# Side-chain changes in a nanobody against a DUF6504 protein

The target was a bacterial DUF6504 domain-containing protein, or possibly one domain of it.

Target sequence: MKRYPLLQVECGPGQEPVQIRFRGQALQVLELLECWQDTGCWWAGESEKTFYRLVFEDQSVREIFYDRKENSWYLYKTYD

Starting nanobody (VHH): EVQLVESGGGLVQAGGSLRLSCVASGITLGRNLMAWYRQPPGNERDWVATILGGYPFYADSVKGRFTVSRDNAKNTLYLQMNSLEPEDTATYYCWDARNRIWGQGTLVTVSS

Predicted complex (target, then binder):
Amino acid sequence: MKRYPLLQVECGPGQEPVQIRFRGQALQVLELLECWQDTGCWWAGESEKTFYRLVFEDQSVREIFYDRKENSWYLYKTYD
Amino acid sequence: EVQLVESGGGLVQAGGSLRLSCVASGITLGRNLMAWYRQPPGNERDWVATILGGYPFYADSVKGRFTVSRDNAKNTLYLQMNSLEPEDTATYYCWDARNRIWGQGTLVTVSS
Repeated sequence: MKRYPLLQVECGPGQEPVQIRFRGQALQVLELLECWQDTGCWWAGESEKTFYRLVFEDQSVREIFYDRKENSWYLYKTYD
Repeated sequence: EVQLVESGGGLVQAGGSLRLSCVASGITLGRNLMAWYRQPPGNERDWVATILGGYPFYADSVKGRFTVSRDNAKNTLYLQMNSLEPEDTATYYCWDARNRIWGQGTLVTVSS
């Protein structure tokens, strides 16, 4: 089963991601390209996840997600 | 140079509506994280709404009454304010996270 790295994510007043901290580096969110939700096998008890494809101040593009059951943020994908 | 210029403020009766505009120059708004804040007389600047991509977020005090939107063709961020209350009286500012700039503000006065 694939395991994603835990992120520290700072959210704005509306619970939107505004900054991530990864490998000791804080990166500000500049742009949201796409947001989607994935519940997986909802009948099997998989948690709801909200995914964000974001552009950061270093011009990197990353996908992160919030897992509602775990109340935690994870790094899903990095584009180089 | 990069600038944000707010307009559309004015005097309005309680229950009325206004639409604020924030026109960007020197940048393309695109999907930048942008926000509206307001500063009531003698008080701190308070968050009102954020747009991140096409996704809006609102302070509880304005939910259902205010709508943030963006028109990329006009390079403009909007705040539609309905059912205005005297407590909405403030100078309204737009904020662009990418360039870390504020506009100059536009005054909204809601009379009872």

The site comprised strands and loops that mixed acidic and hydrophobic side chains. The nanobody's CDR1 initially lay against target L30, E31 and L33, its CDR2 spanned target G14, E16, E31, L32 and C35, and its CDR3 formed salt bridges with target E31 and E57. Numbering is sequential along each chain, rather than by antibody convention, and all changes were made in the nanobody. Every structure and effect on binding described here was computed, not measured.

## 1. A97→R

In CDR3, A97 only grazed target V29 and L30. Replacing it with arginine brought a large predicted gain, and the variant became the running best. R97 rested on target V18 and hydrogen-bonded to Q28, although nanobody R98 lost contact with target L30. The longer side chain probably reached surface that alanine could not.

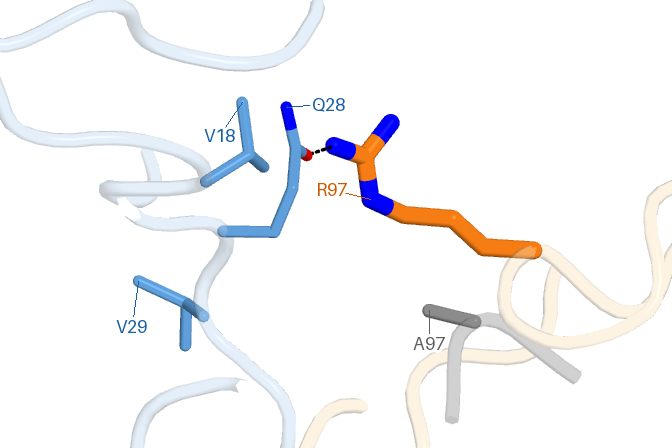
A97→R near target V18, Q28 and V29, with the old side chain gray, the new one orange and target residues blue. Here and below, any dashes link polar atoms that lie close in one sampled model; only those that persist from model to model count as bonds in the text.

## 2. G53→P

G53 in CDR2 had only marginal contact with target L32. The proline variant was predicted to bind far more weakly and could not be placed reliably. Proline's ring restricts the backbone and removes its amide hydrogen, which this loop may not tolerate.

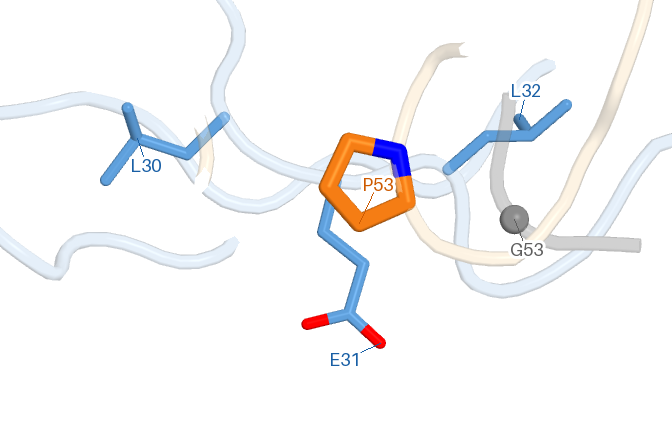
G53→P near target L30, E31 and L32.

## 3. N32→Y

N32 in CDR1 lightly brushed target L30. Tyrosine made a better predicted binder and was carried forward. Y32 lay against target L30 and E31, suggesting that its ring covered surface the small amide had left exposed.

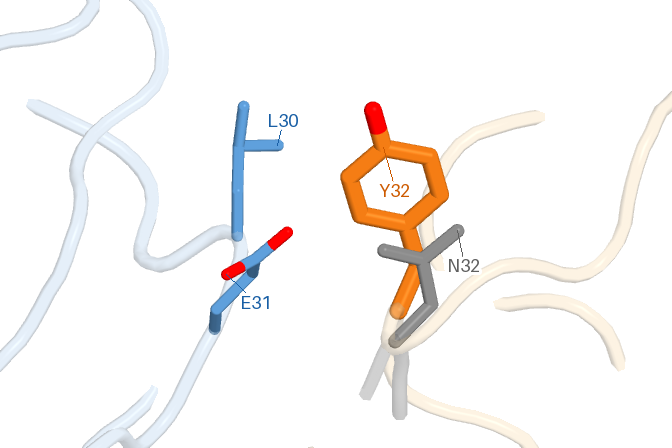
N32→Y beside target L30 and E31.

## 4. L52→E, F57→N and R97→T

In CDR2, L52 contacted target E31 and L32, and F57 contacted target E16, while R97 engaged target V18 and Q28. Changing all three caused a large predicted loss, with no dependable model of the complex. A carboxylate near target E31 might be repelled, but the individual effects could not be separated.

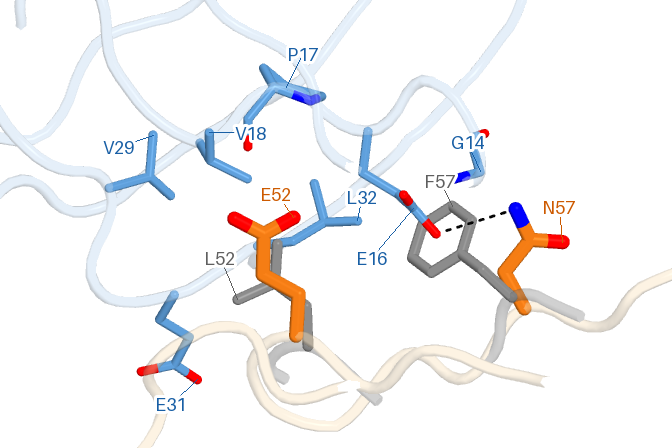
L52→E and F57→N near target G14, E16, E31 and L32.

## 5. F57→S

The ring of F57 leaned on target E16. With serine in its place, the nanobody was predicted to bind more weakly. S57 scarcely reached target G14 and E16, and a new contact between nanobody L52 and target V29 apparently did not compensate.

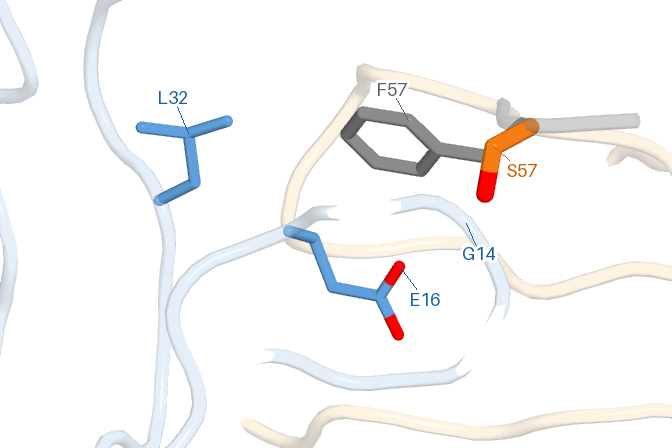
F57→S near target G14, E16 and L32.

## 6. R97→L

R97 combined packing on target V18 with a hydrogen bond to Q28. Leucine gave a poorer predicted binder, so arginine stayed. L97 hardly met either residue, which suggested that hydrophobicity was insufficient without adequate reach.

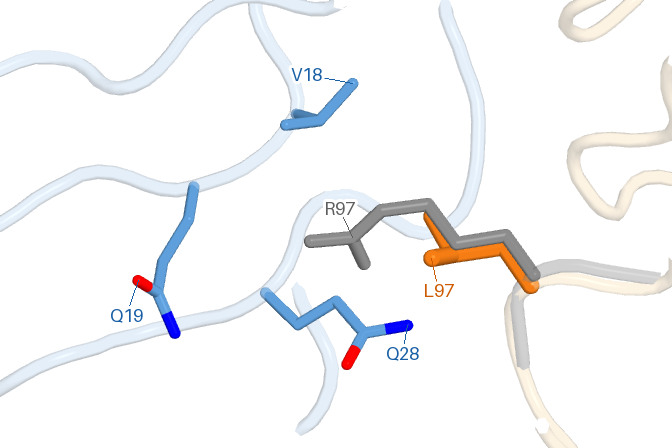
R97→L near target V18, Q19 and Q28.

## 7. G53→T

With no side chain, G53 offered little to nearby target L32. Threonine produced a predicted gain and joined the running best. T53 hydrogen-bonded to the backbone of target L32, plausibly adding an anchor without proline's rigidity.

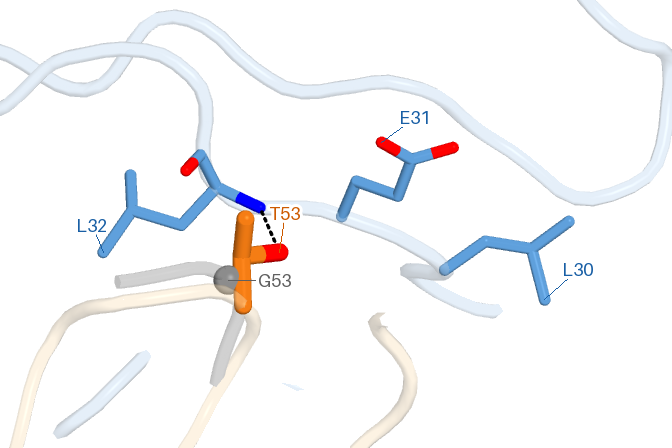
G53→T beside target L30, E31 and L32.

## 8. Y55→I, F57→N and R97→Y

Y55 in CDR2 contacted target L32, E34 and C35 and hydrogen-bonded to the C35 backbone. F57 still lay on target E16, and R97 on target V18 and Q28. The triple variant was predicted to bind more tightly and became the running best.

I55 kept only target L32, N57 met target G14 and hydrogen-bonded to E16, and Y97 covered target G12, P13 and V18. Nanobody Y32 gained a backbone-to-backbone hydrogen bond with target L30, while nanobody L33 and T50 reached target E16 and P13, respectively. Nanobody Y32 and L52 both left target E31. Closer engagement of the target's G12–V18 segment may have outweighed the losses, though no single change could be credited.

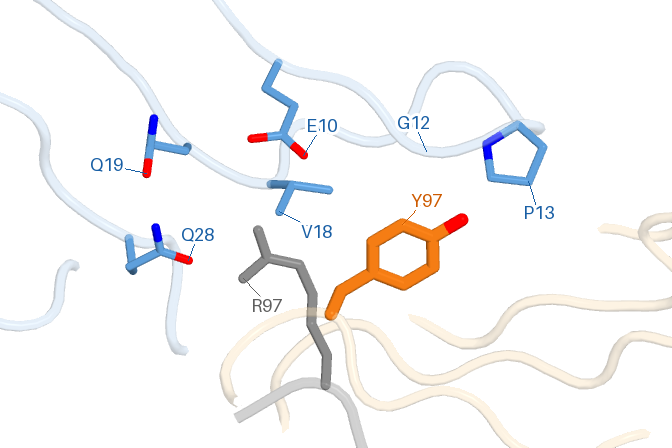
R97→Y near target G12, P13, V18 and Q28.

## 9. L33→F, N57→G and R100→Y

L33 in CDR1 and N57 both contacted target E16, and R100 in CDR3 by now formed a salt bridge with target E10. This combination was a far poorer predicted binder, with no reliable placement. It removed a charge and a hydrogen-bonding amide while adding bulk, and any of these could have mattered.

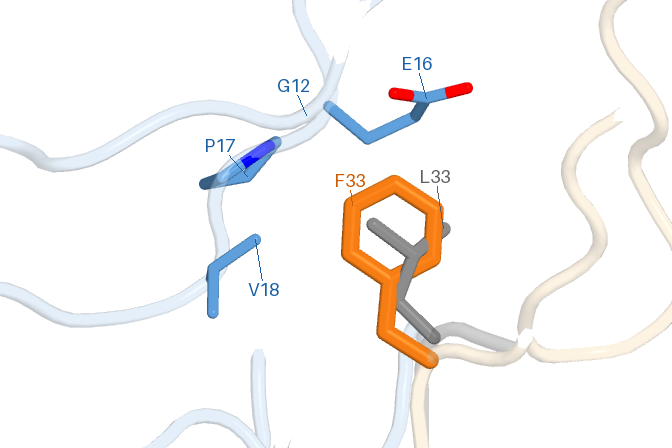
L33→F, with the variant laid onto the earlier design's pose, near target G12, E16, P17 and V18.

## 10. Y32→N, L33→A and T50→S

Y32 held target L30, L33 touched target E16, and T50 in CDR2 met target P13 and hydrogen-bonded to E16. Shortening all three led to a large predicted loss and left the binding mode uncertain. Their combined packing was probably missed.

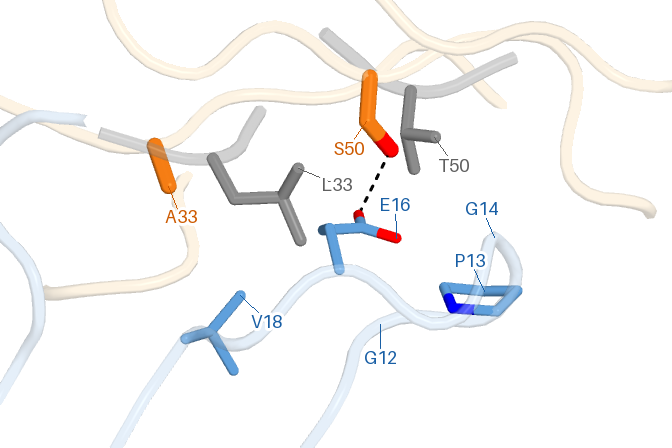
T50→S and L33→A near target P13, G14, E16 and V18.

## 11. N57→T

N57 sat against target G14 and hydrogen-bonded to E16. The threonine variant was predicted to bind much more weakly, and no trustworthy complex emerged. Threonine is also polar, but its shorter, branched side chain may have been unable to reproduce the amide's geometry.

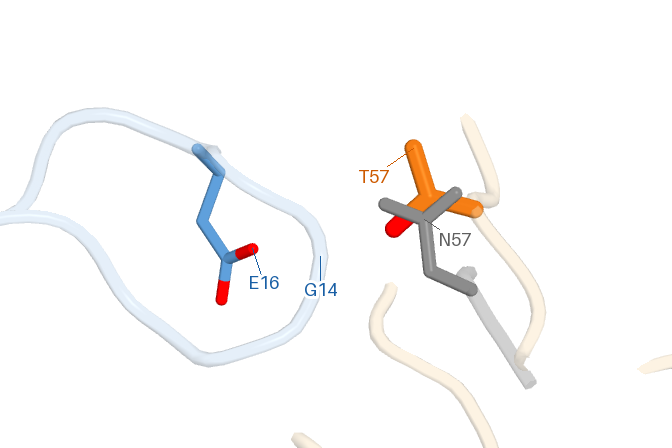
N57→T beside target G14 and E16.

## 12. Y97→F

Y97 spread across target G12, P13 and V18. Removing its hydroxyl left predicted binding essentially unchanged, and the running best kept tyrosine. F97 made the same contacts, implying that the ring did the work.

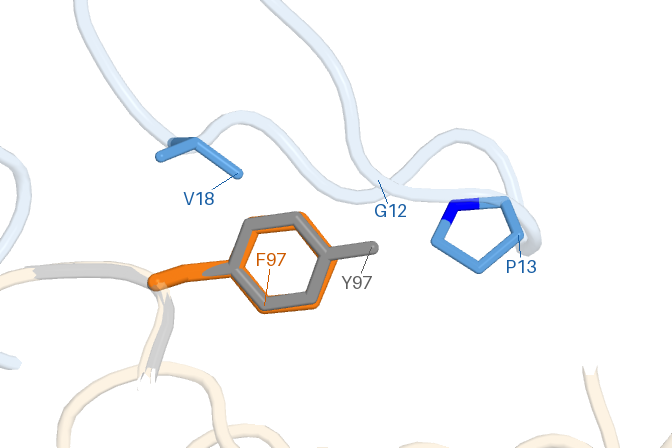
Y97→F beside target G12, P13 and V18.

## 13. Y97→H

Histidine next replaced the tyrosine lying on target G12, P13 and V18. A large predicted loss followed. H97 retained only target V18, and although nanobody N57 gained a hydrogen bond to the target G14 backbone, nanobody Y32 lost its backbone bond to target L30 and R98 lost its packing there. The smaller, more polar ring seemed a poor match for this nonpolar patch.

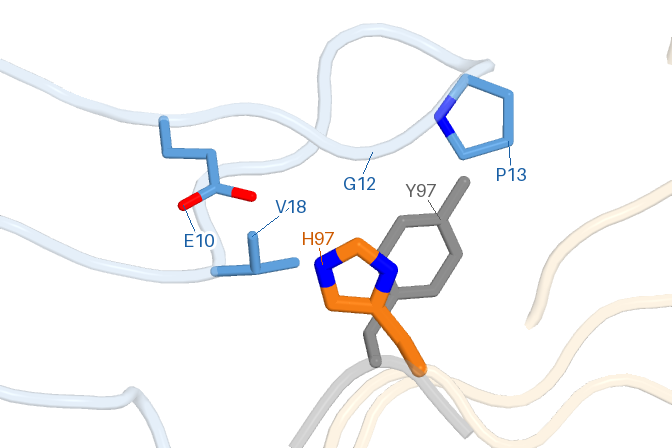
Y97→H near target E10, G12, P13 and V18.

## 14. Y97→G

Glycine removed the side chain covering target G12, P13 and V18 altogether. The result was a much poorer predicted binder whose position was unresolved. Lost packing was the likely cause, perhaps compounded by a more flexible CDR3.

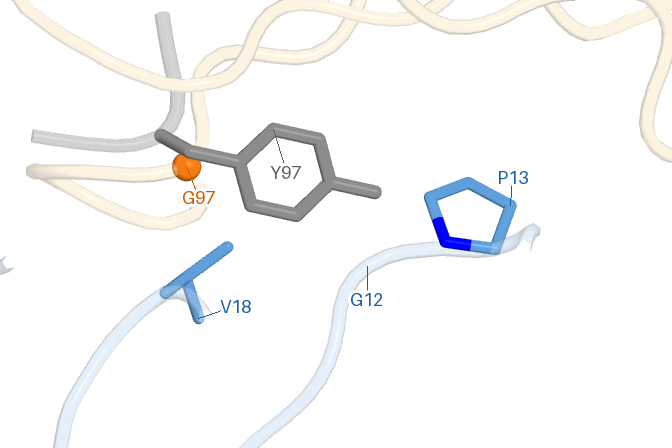
Y97→G near target G12, P13 and V18.

## 15. Y32→N, I55→Y and N57→W

Y32 engaged target L30, I55 target L32, and N57 target G14 and E16. Two reversions and a tryptophan together were predicted to weaken binding greatly. N32 only skimmed target L30, Y55 touched target L32 without regaining C35, and W57 lay on target E16 without a hydrogen bond. Nanobody T50 and Y97 both lost target P13, while nanobody L33 and L52 found other contacts. The interface appeared to have shifted, for which no one change could be blamed.

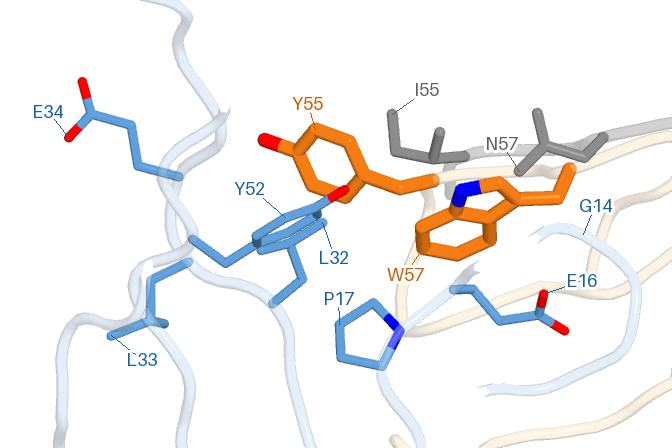
N57→W and I55→Y near target G14, E16, L32 and E34.

## 16. N57→S

Serine replaced the amide that met target G14 and bonded to E16. The predicted loss was large. S57 made only faint contact with either residue. Nanobody Y32 exchanged its backbone bond with target L30 for contacts with P17 and V29, and nanobody R31 lost its salt bridge to target E31. Serine was probably too short to hold the earlier arrangement.

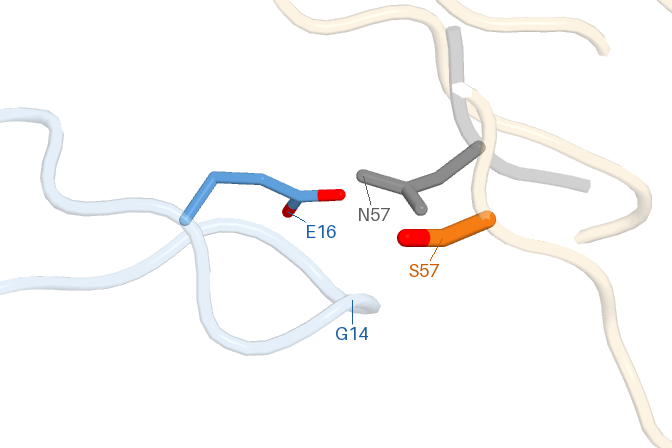
N57→S beside target G14 and E16.

## 17. N57→Y

Tyrosine put a large ring where N57 had engaged target G14 and E16. This variant was predicted to bind far more weakly and had no well-defined placement. Although phenylalanine had once occupied this position, a ring may have suited the revised interface less than a compact hydrogen-bond donor.

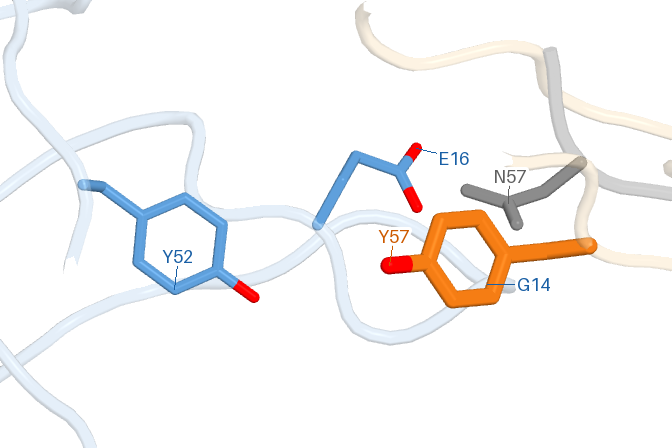
N57→Y near target G14, E16 and Y52.

## 18. R31→W, L52→A and Y97→I

R31 in CDR1 formed a salt bridge with target E31, L52 contacted target E16 and L32, and Y97 covered target G12, P13 and V18. Replacing them together gave a large predicted loss and no credible complex. Charge pairing and packing were both put at risk, and their shares could not be distinguished.

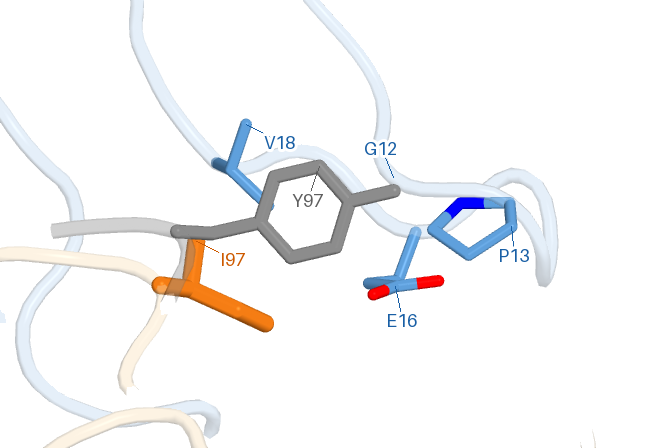
Y97→I near target G12, P13, E16 and V18.

## The final design and what the target favors

Variant 8 was the overall best, carrying N32→Y, G53→T, Y55→I, F57→N and A97→Y relative to the start. It was predicted to bind far more tightly than the starting nanobody, and its interface was modelled with confidence.

Final sequence: EVQLVESGGGLVQAGGSLRLSCVASGITLGRYLMAWYRQPPGNERDWVATILTGIPNYADSVKGRFTVSRDNAKNTLYLQMNSLEPEDTATYYCWDYRNRIWGQGTLVTVSS

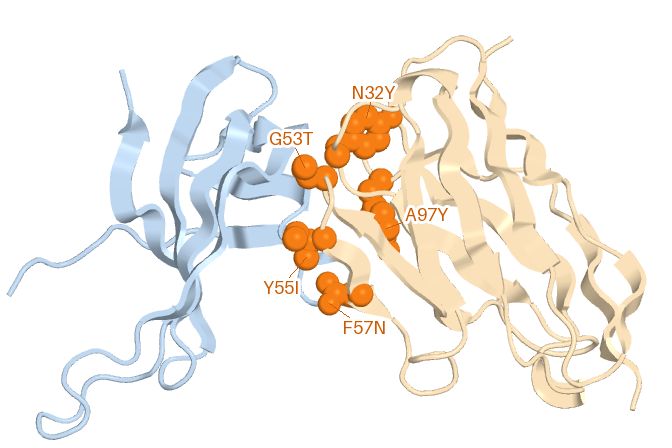
The final complex, with the target pale blue, the nanobody pale orange and side chains that differ from the start as orange spheres.

The predictions favored tyrosine or phenylalanine at nanobody position 97, covering target G12, P13 and V18, and asparagine at position 57, hydrogen-bonding to target E16. They also favored tyrosine at position 32 against target L30, and threonine at position 53 bonding to the target L32 backbone.

Support for the remaining contacts was less direct, because none was changed alone. Nanobody R31 and R100 paired with target E31 and E10, L52 and I55 packed against target L32, and R98 rested on target L30. Nanobody L33, T50 and framework W47 lined the target's P13–E16 loop.

The predictions argued against proline at nanobody position 53, histidine, glycine or leucine at 97, and serine, threonine or tyrosine in place of N57. Overall, they favored a broad nonpolar ring on the target's hydrophobic patch and polar side chains of the right reach beside its glutamates and exposed backbone.